# Designing a minibinder against cytochrome c

The target is cytochrome c from Hyphomicrobiales.

Target sequence: MAWKWTARSLFAAAAVGGLTLMPLAAFTQVNAPSQKHEPYVPRLGDIMETMQLRHFKLWFSGRLGNWDLAEYELGQMRASFQDALTLYPGIPVADMSSMTEPARLIGEAIQEKNGPKFATAFKDMTDACNACHHSIGRGFIVVQVPTSSPFSNQSFAPPAK

Starting binder sequence: MTPEEKAERKEAILRILLFMVSSPGNPALKAELYQRLKDEYKALSPDDPGEFDRESAAFLKAAQ

Here is the predicted structure of the unmutated complex.
């Protein structure tokens, strides 16, 4: 299976590349991480801060009908959610699986351009966030459907044609 | 663990798998998550090592 081979190769390459290959990576790809250092692992709280920003932007983009931005922000939230699962295996899969149905319904609402369905599924996703916070002993962290935007420097309305 | 609890955990794993394959993300981290889901599922089905491959394929196809 290609997955097993790829995963093993990545760990081995990181260990070897730290000694000899840094100059070539620095020249050829500005976005290539240094192979000289151990990979940075974000704290769970750092991932959740990113998730909070996406939660805000997803809401306002969907509420205002910017479905392209909503699709982008949902994709970024899904990616961060997967990173949290991978990097913090102490979180039970069952607790995290409650996000999957609301996320799917948000995706459907975006494709259908359905505002009421989006709002309902977003509220259900918000409830799933809080349920997981409670199950891991962090019930004092309560998120809610946003009431106002903290982003004075971004428009969430669809772009003018 | 009761058979009902095993079935619930297997379904949760399959729902996370579907979520993962339908989402963007870092390919290396997705590969690690896939392997974790596979290992956790196989721990729930020790007498049928092929069950994960069959059930995951069926689950993903049914979600089309």

All structures here are computed, and whether a change strengthens, weakens or preserves binding is likewise a prediction, not a measurement.

## Round 1

What happens when the starting binder, the first parent sequence, takes methionine in place of Ala12, alanine in place of Glu32 and phenylalanine in place of Leu33?

Result: The predicted effect is strongly negative, with no reliable binding pose. In the parent, Ala12 grazes the target, Glu32 rests on target Thr86, and Leu33 lies against target Gln82 and Leu85. Alanine may shorten one contact while the aromatic ring crowds another, but neither effect is isolated.

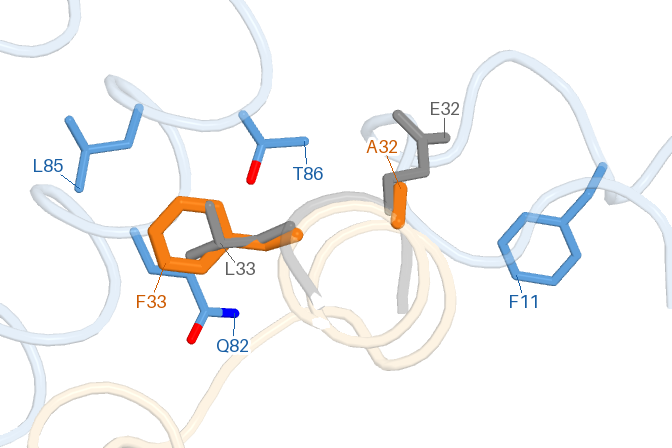
Phe33 and Ala32 near target Gln82, Leu85 and Thr86, with old side chains gray, new ones orange and target residues blue. Here and below, any dashes link polar atoms that lie close in one sampled model; a bond that most other predictions lack is treated as absent in the text.

## Round 2

How does the binder fare with threonine in place of Ile16 and tyrosine in place of Phe19?

Result: It is far inferior by the score and cannot be placed confidently. Both sites are on the first helix, where Ile16 meets target Leu85, Val93 and Ser97, and Phe19 nestles among target Arg78, Phe81, Gln82, Thr100 and Ala103. Each replacement adds a hydroxyl, which may be costly to bury without a hydrogen-bond partner.

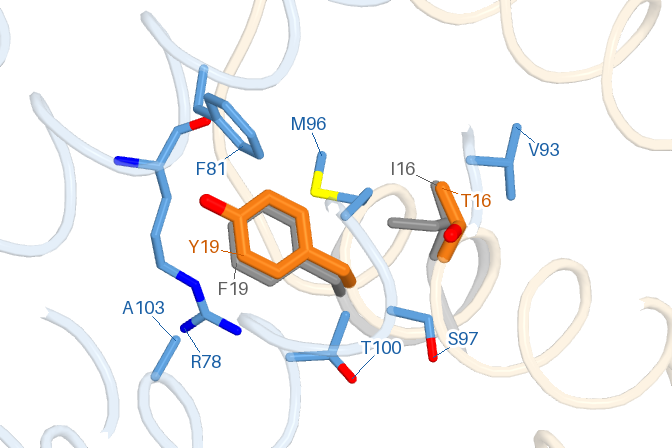
Tyr19 and Thr16 with target Arg78, Phe81, Val93 and Thr100.

## Round 3

What follows from asparagine in place of Ile16, phenylalanine in place of Tyr34 and methionine in place of Arg36 in the binder?

Result: The set is predicted to be very damaging, leaving the pose uncertain. Tyr34 has no steady target contact, but Arg36, on the second helix, hydrogen-bonds to the backbone of target Leu85, Pro89 and Ile91. Methionine cannot donate those bonds, and asparagine makes a hydrophobic contact polar; either could explain the loss.

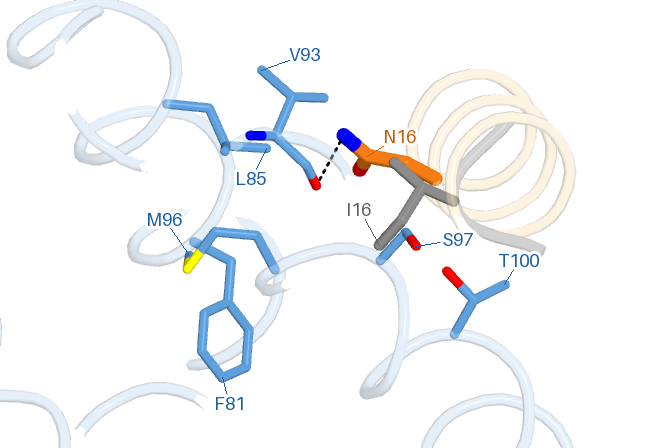
Asn16 with target Phe81, Leu85, Val93 and Ser97.

## Round 4

What do lysine in place of Ala12 and glutamine in place of Arg15 do for the binder?

Result: The pair is predicted to be advantageous, and this design becomes the parent sequence. Where alanine only brushes the surface, Lys12 lies against target Ala94 and Ser97. Gln15, like the arginine, just reaches target Ser97 and Thr100.

Elsewhere, binder Arg9 gains contact with target Ala94 and a salt bridge to target Asp95, and binder Glu40 meets target Pro92, although binder Ile16 leaves target Leu85. The broader footprint may explain the gain, which belongs to both replacements together.

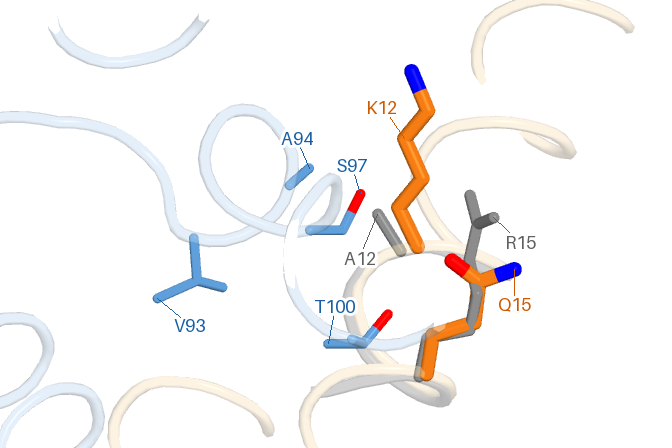
Lys12 and Gln15 with target Val93, Ala94, Ser97 and Thr100.

## Round 5

What if the binder has leucine in place of Ile16, tryptophan in place of Phe19 and glutamine in place of Arg36?

Result: The predicted effect is sharply negative, and no dependable complex emerges. Leucine changes the shape presented to target Val93 and Ser97, while tryptophan may be too large for the site beside target Phe81. Glutamine, shorter and uncharged, is unlikely to reproduce arginine's backbone bonds.

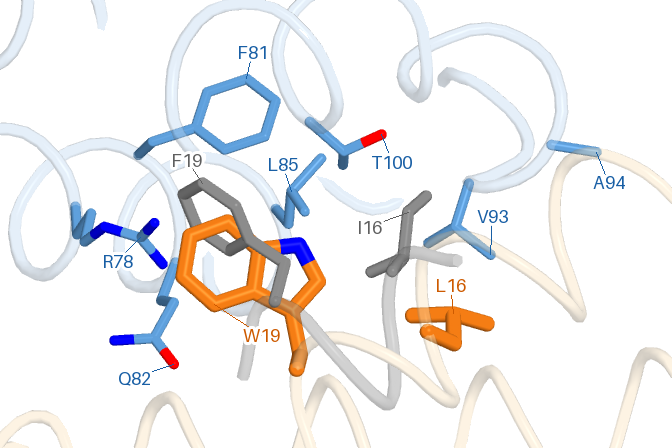
Trp19 and Leu16, laid onto the parent's pose, with target Phe81, Leu85, Val93 and Thr100.

## Round 6

How does the binder respond to glutamine in place of Arg9 and threonine in place of Ser22?

Result: The pair is predicted to be tolerated, scoring about level with the parent sequence, which is retained. Gln9 loses the salt bridge to target Asp95 and only skims Ala94. Thr22 hydrogen-bonds to target Arg78, which the parent's serine hardly reaches. Binder Ile16 gains target Met96, while binder Glu40 loses target Pro92 and Val93. Gains and losses may cancel, and the salt bridge appears dispensable here.

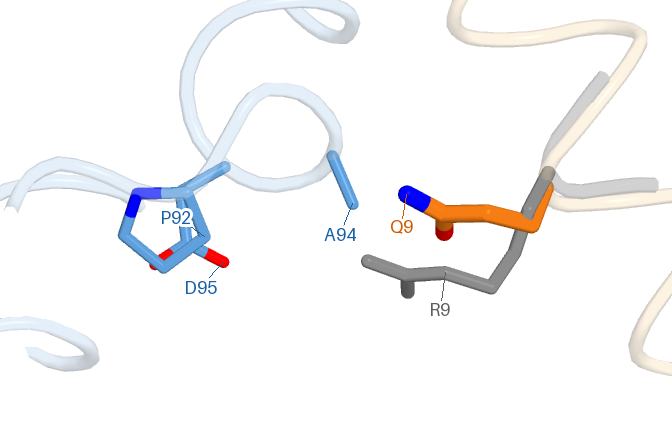
Gln9 with target Pro92, Ala94 and Asp95.

## Round 7

What comes of isoleucine in place of Met20, phenylalanine in place of Ser22 and leucine in place of Glu40 in the binder?

Result: These replacements are predicted to be very harmful, and the pose becomes unreliable. The parent's Glu40 lies against target Pro92 and Val93 and hydrogen-bonds to the latter's backbone, which a leucine side chain cannot do. Branching beside target Gln82 at position 20, or a ring near target Arg78 at position 22, might also fit poorly.

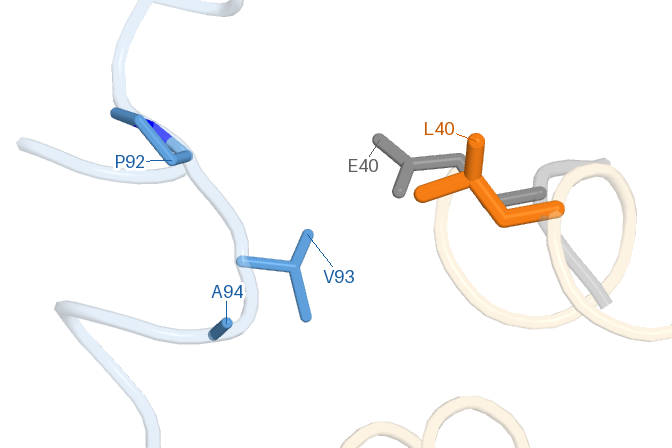
Leu40 with target Pro92, Val93 and Ala94.

## Round 8

How does a binder with tyrosine in place of Met20, asparagine in place of Lys30 and alanine in place of Arg36 compare?

Result: By the score it is much inferior, with no trustworthy placement. In the parent, Met20 contacts target Gln82 and Lys30 grazes it. Alanine removes the guanidinium group that bonds to the backbone around target Pro89, a plausible cause, though the altered shapes near Gln82 could contribute.

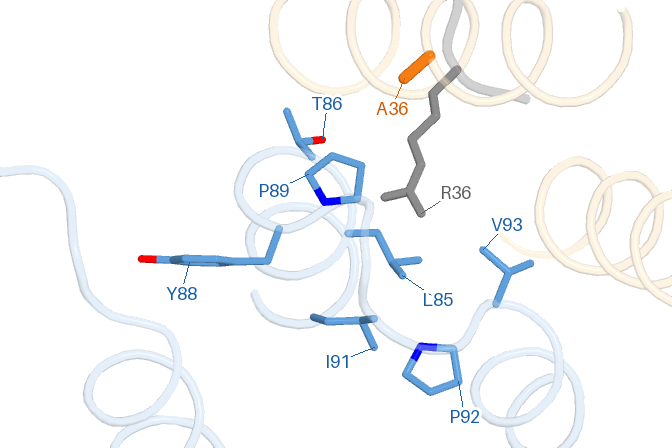
Ala36 with target Leu85, Pro89, Ile91 and Val93.

## Round 9

What is the effect on the binder of asparagine in place of Gln15 and leucine in place of Glu40?

Result: A large negative effect is predicted, without a settled pose. Gln15 has only faint contact with target Ser97 and Thr100, so losing Glu40's bond to the target Val93 backbone is the more obvious suspect. Asparagine also favors helices less than glutamine does, so it cannot be cleared.

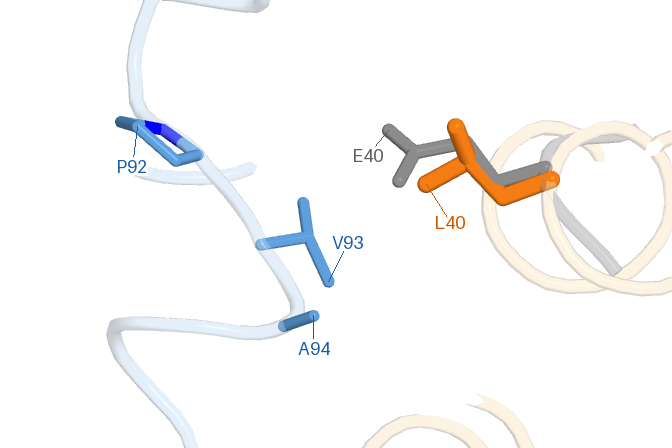
Leu40 beside target Pro92, Val93 and Ala94.

## Round 10

Where do tyrosine in place of Phe19, alanine in place of Pro24 and phenylalanine in place of Leu33 leave the binder?

Result: It is far inferior by the score, its position on the target unresolved. The parent's Pro24, in a loop, touches target Gly75 and makes a backbone hydrogen bond to target Gln82; alanine may loosen that loop. Tyr19 and Phe33 each appeared in an earlier loss and may crowd their sites, but neither has been tested alone.

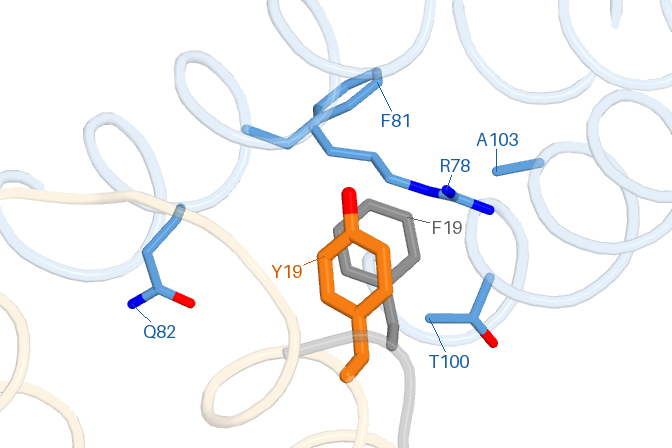
Tyr19 with target Arg78, Phe81, Gln82, Thr100 and Ala103.

## Round 11

What happens with alanine in place of Lys12, valine in place of Phe19 and leucine in place of Glu32 in the binder?

Result: The combination is predicted to be severely damaging, and no convincing pose remains. Alanine gives up lysine's reach to target Ala94 and Ser97, although the starting binder docks with it. Valine probably leaves much of the site beside target Phe81 empty, and leucine removes a polar group next to target Thr86.

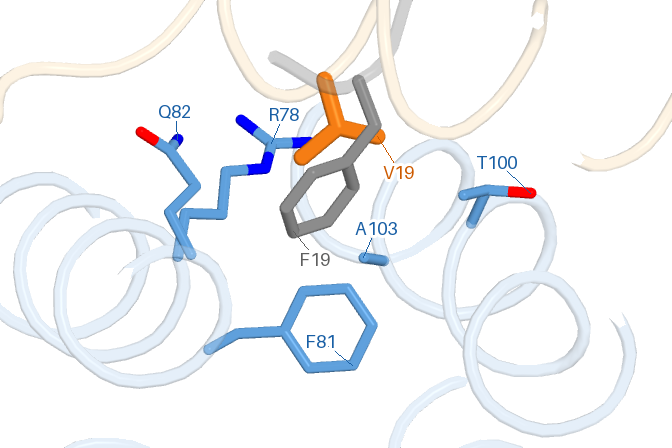
Val19 with target Arg78, Phe81, Gln82, Thr100 and Ala103.

## Round 12

How does the binder do with lysine in place of Ile16, histidine in place of Met20 and leucine in place of Glu40?

Result: The predicted effect is heavily negative, with the docking left in doubt. Lysine brings a charge to the hydrophobic contact with target Val93, while leucine forfeits the bond to that residue's backbone. Histidine puts a rigid ring where flexible methionine meets target Gln82. Any of these could be responsible.

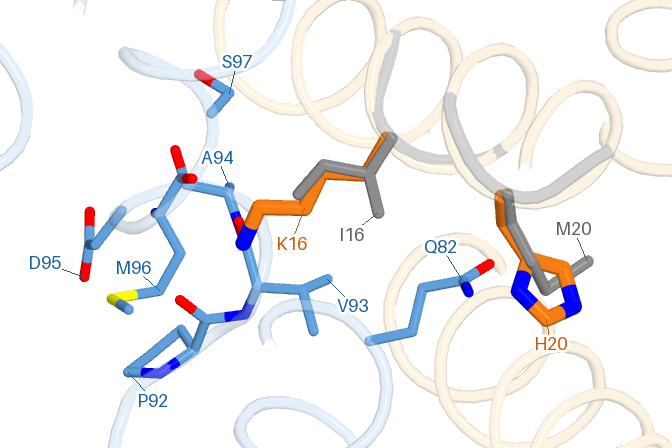
Lys16 and His20, laid onto the parent's pose, with target Gln82, Val93, Met96 and Ser97.

## Round 13

What do phenylalanine in place of Leu29 and tyrosine in place of Leu37 mean for the binder?

Result: Together they are predicted to be highly harmful, yielding no credible pose. Both leucines are on the second helix: Leu29 lies against target Thr86, also bonding to it through the binder's backbone, and Leu37 contacts target Val93. Aromatic rings may be too bulky to let this helix sit close.

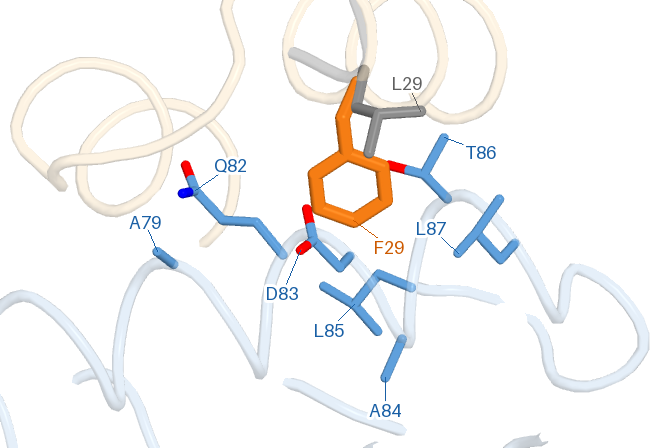
Phe29, laid onto the parent's pose, with target Gln82, Asp83, Thr86 and Leu87.

## Round 14

What if the binder carries alanine in place of Arg9 and leucine in place of Pro24?

Result: The variant is far inferior by the score and lacks a reliable placement. Alanine cannot pair with target Asp95, but round 6 loses that salt bridge at little cost. Suspicion therefore leans toward Leu24, which is larger than proline and may disturb the loop's fit against target Gly75.

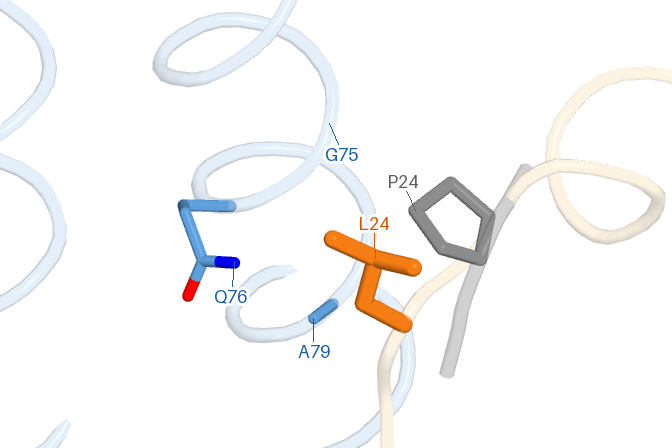
Leu24 with target Gly75, Gln76 and Ala79.

## Round 15

How do threonine in place of Ser22, valine in place of Leu37 and tyrosine in place of Phe59 affect the binder?

Result: This design is superior by the score and becomes the parent sequence. The replaced residues' own contacts do not explain why. Thr22 only brushes target Arg78, as serine does; Val37 touches target Val93 less than leucine does; and position 59, on the third helix, has no steady target contact either way.

The gains lie along the first helix, where binder Ile13 meets target Val93, binder Gln15 hydrogen-bonds to target Ser97, and binder Ile16 regains target Leu85. That helix may settle more closely, though no single replacement can be credited.

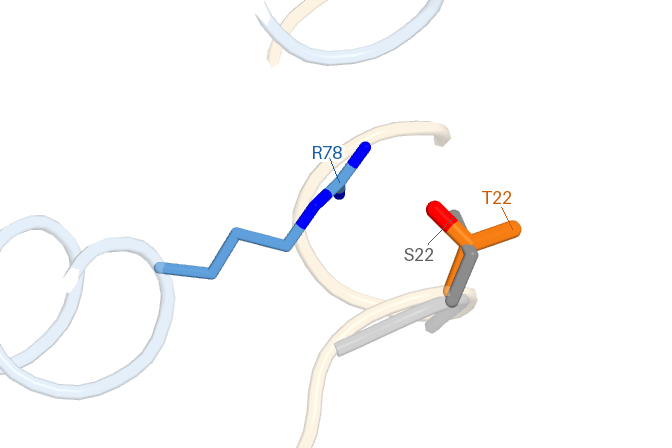
Thr22 with target Arg78.

## Round 16

What follows from threonine in place of Lys12 and asparagine in place of Arg36 in the binder?

Result: The pair is predicted to be very damaging, and the complex is no longer well defined. Threonine has less reach toward target Ala94 and Ser97. Asparagine is probably too short to bond to the backbone of target Leu85, Pro89 and Ile91, or to cover Val93 as arginine now does.

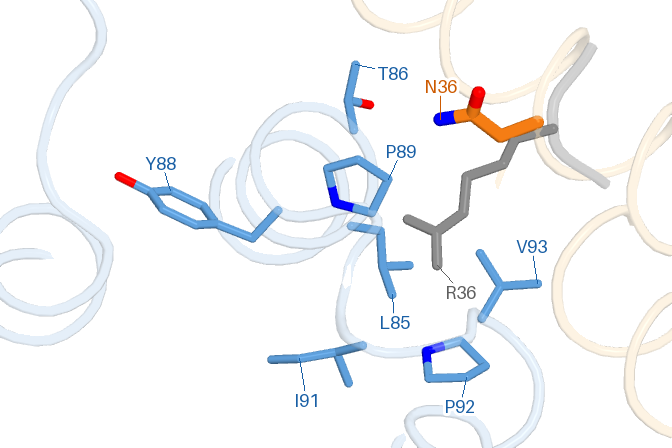
Asn36 with target Leu85, Pro89, Ile91 and Val93.

## Round 17

How does the binder fare with histidine in place of Arg9 and isoleucine in place of Leu33?

Result: The predicted effect is strongly negative, although a pose survives. His9 loses the salt bridge to target Asp95 and merely grazes Ala94, while Ile33 keeps leucine's contacts with target Gln82 and Leu85. Binder Ile16 gains target Phe81, but binder Ile13 loses target Val93 and Ala94, and binder Phe19 loses target Ala103. Given round 6, a shifted first helix is a likelier explanation than the salt bridge alone.

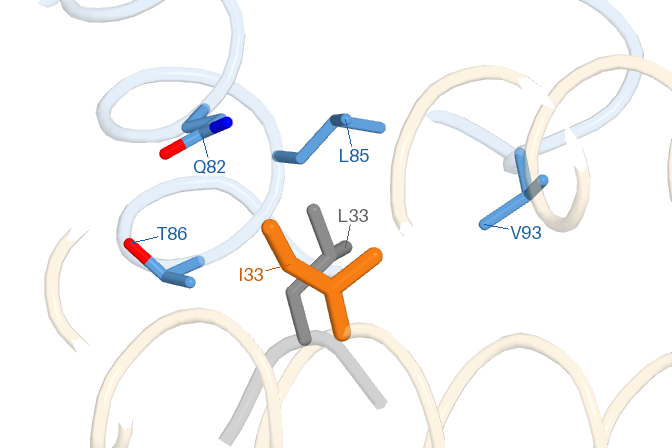
Ile33 with target Gln82, Leu85, Thr86 and Val93.

## Round 18

What comes of phenylalanine in place of Gln15 and glutamine in place of Leu29 in the binder?

Result: The replacements are predicted to be markedly harmful. Phe15 touches target Ser97 but gives up the hydrogen bond to it and the contact with target Thr100. Gln29 bonds to target Asp83, Thr86 and the Gln82 backbone, and binder Ile16 gains target Phe81.

However, binder Arg9 loses target Ala94, binder Phe19 loses target Ala103, and binder Ser23 no longer bonds to target Arg78. New hydrogen bonds must repay the cost of displacing water, and these apparently do not offset the losses.

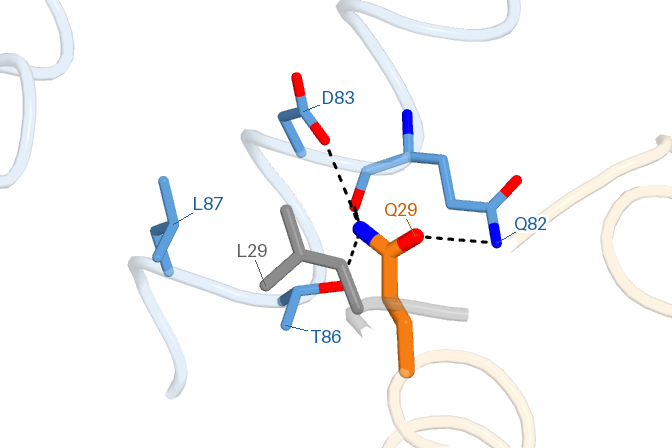
Gln29 with target Gln82, Asp83, Thr86 and Leu87.

## Round 19

What happens when the binder takes isoleucine in place of Leu33 and lysine in place of Glu40?

Result: By the score it is far inferior, and no firm pose is found. Lysine reverses the charge and cannot accept a hydrogen bond from the target Val93 backbone. Ile33 keeps its contacts in round 17, which points toward Lys40, but that round is also a large loss, so isoleucine may share the blame.

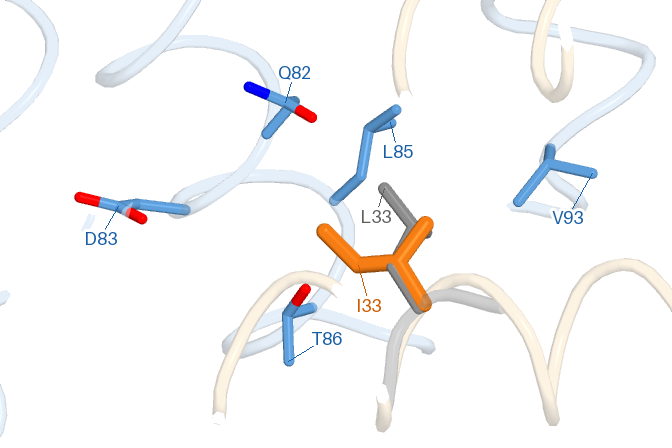
Ile33, laid onto the parent's pose, with target Gln82, Leu85, Thr86 and Val93.

## What the predictions favor

The best design comes from round 15 and carries Lys12, Gln15, Thr22, Val37 and Tyr59. It is far superior to the starting binder by the score, with a confidently predicted interface.

Final binder sequence: MTPEEKAERKEKILQILLFMVTSPGNPALKAELYQRVKDEYKALSPDDPGEFDRESAAYLKAAQ

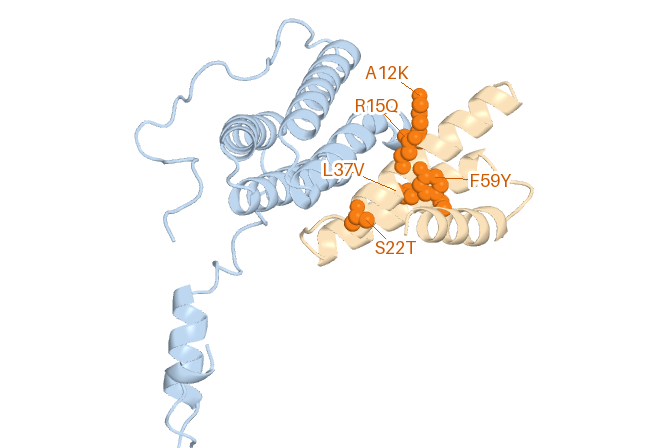
The final complex, with the target pale blue, the binder pale orange and side chains that differ from the start as orange spheres.

Every round changes several residues, so preferences at single positions are inferences. The predictions favor a hydrophobic center, with binder Phe19 beside target Phe81, binder Ile13 and Ile16 over target Val93, and binder Leu29 and Leu33 along the target helix from Gln82 to Thr86.

Around it, they favor polar side chains that reach specific partners: binder Arg36 to the backbone around target Pro89, binder Glu40 to the target Val93 backbone, and binder Gln15 to target Ser97. Binder Lys12 extends the contact over target Ala94, while binder Ser23 and Pro24 hold the loop against target Arg78 and Gly75. The salt bridge from binder Arg9 to target Asp95 appears more negotiable.

The changes to avoid are those seen only in much poorer designs: polar residues or even leucine at binder position 16, a larger or smaller side chain at 19, aromatic rings at 29, 33 or 37, and any of the replacements tried for Met20, Pro24, Arg36 or Glu40.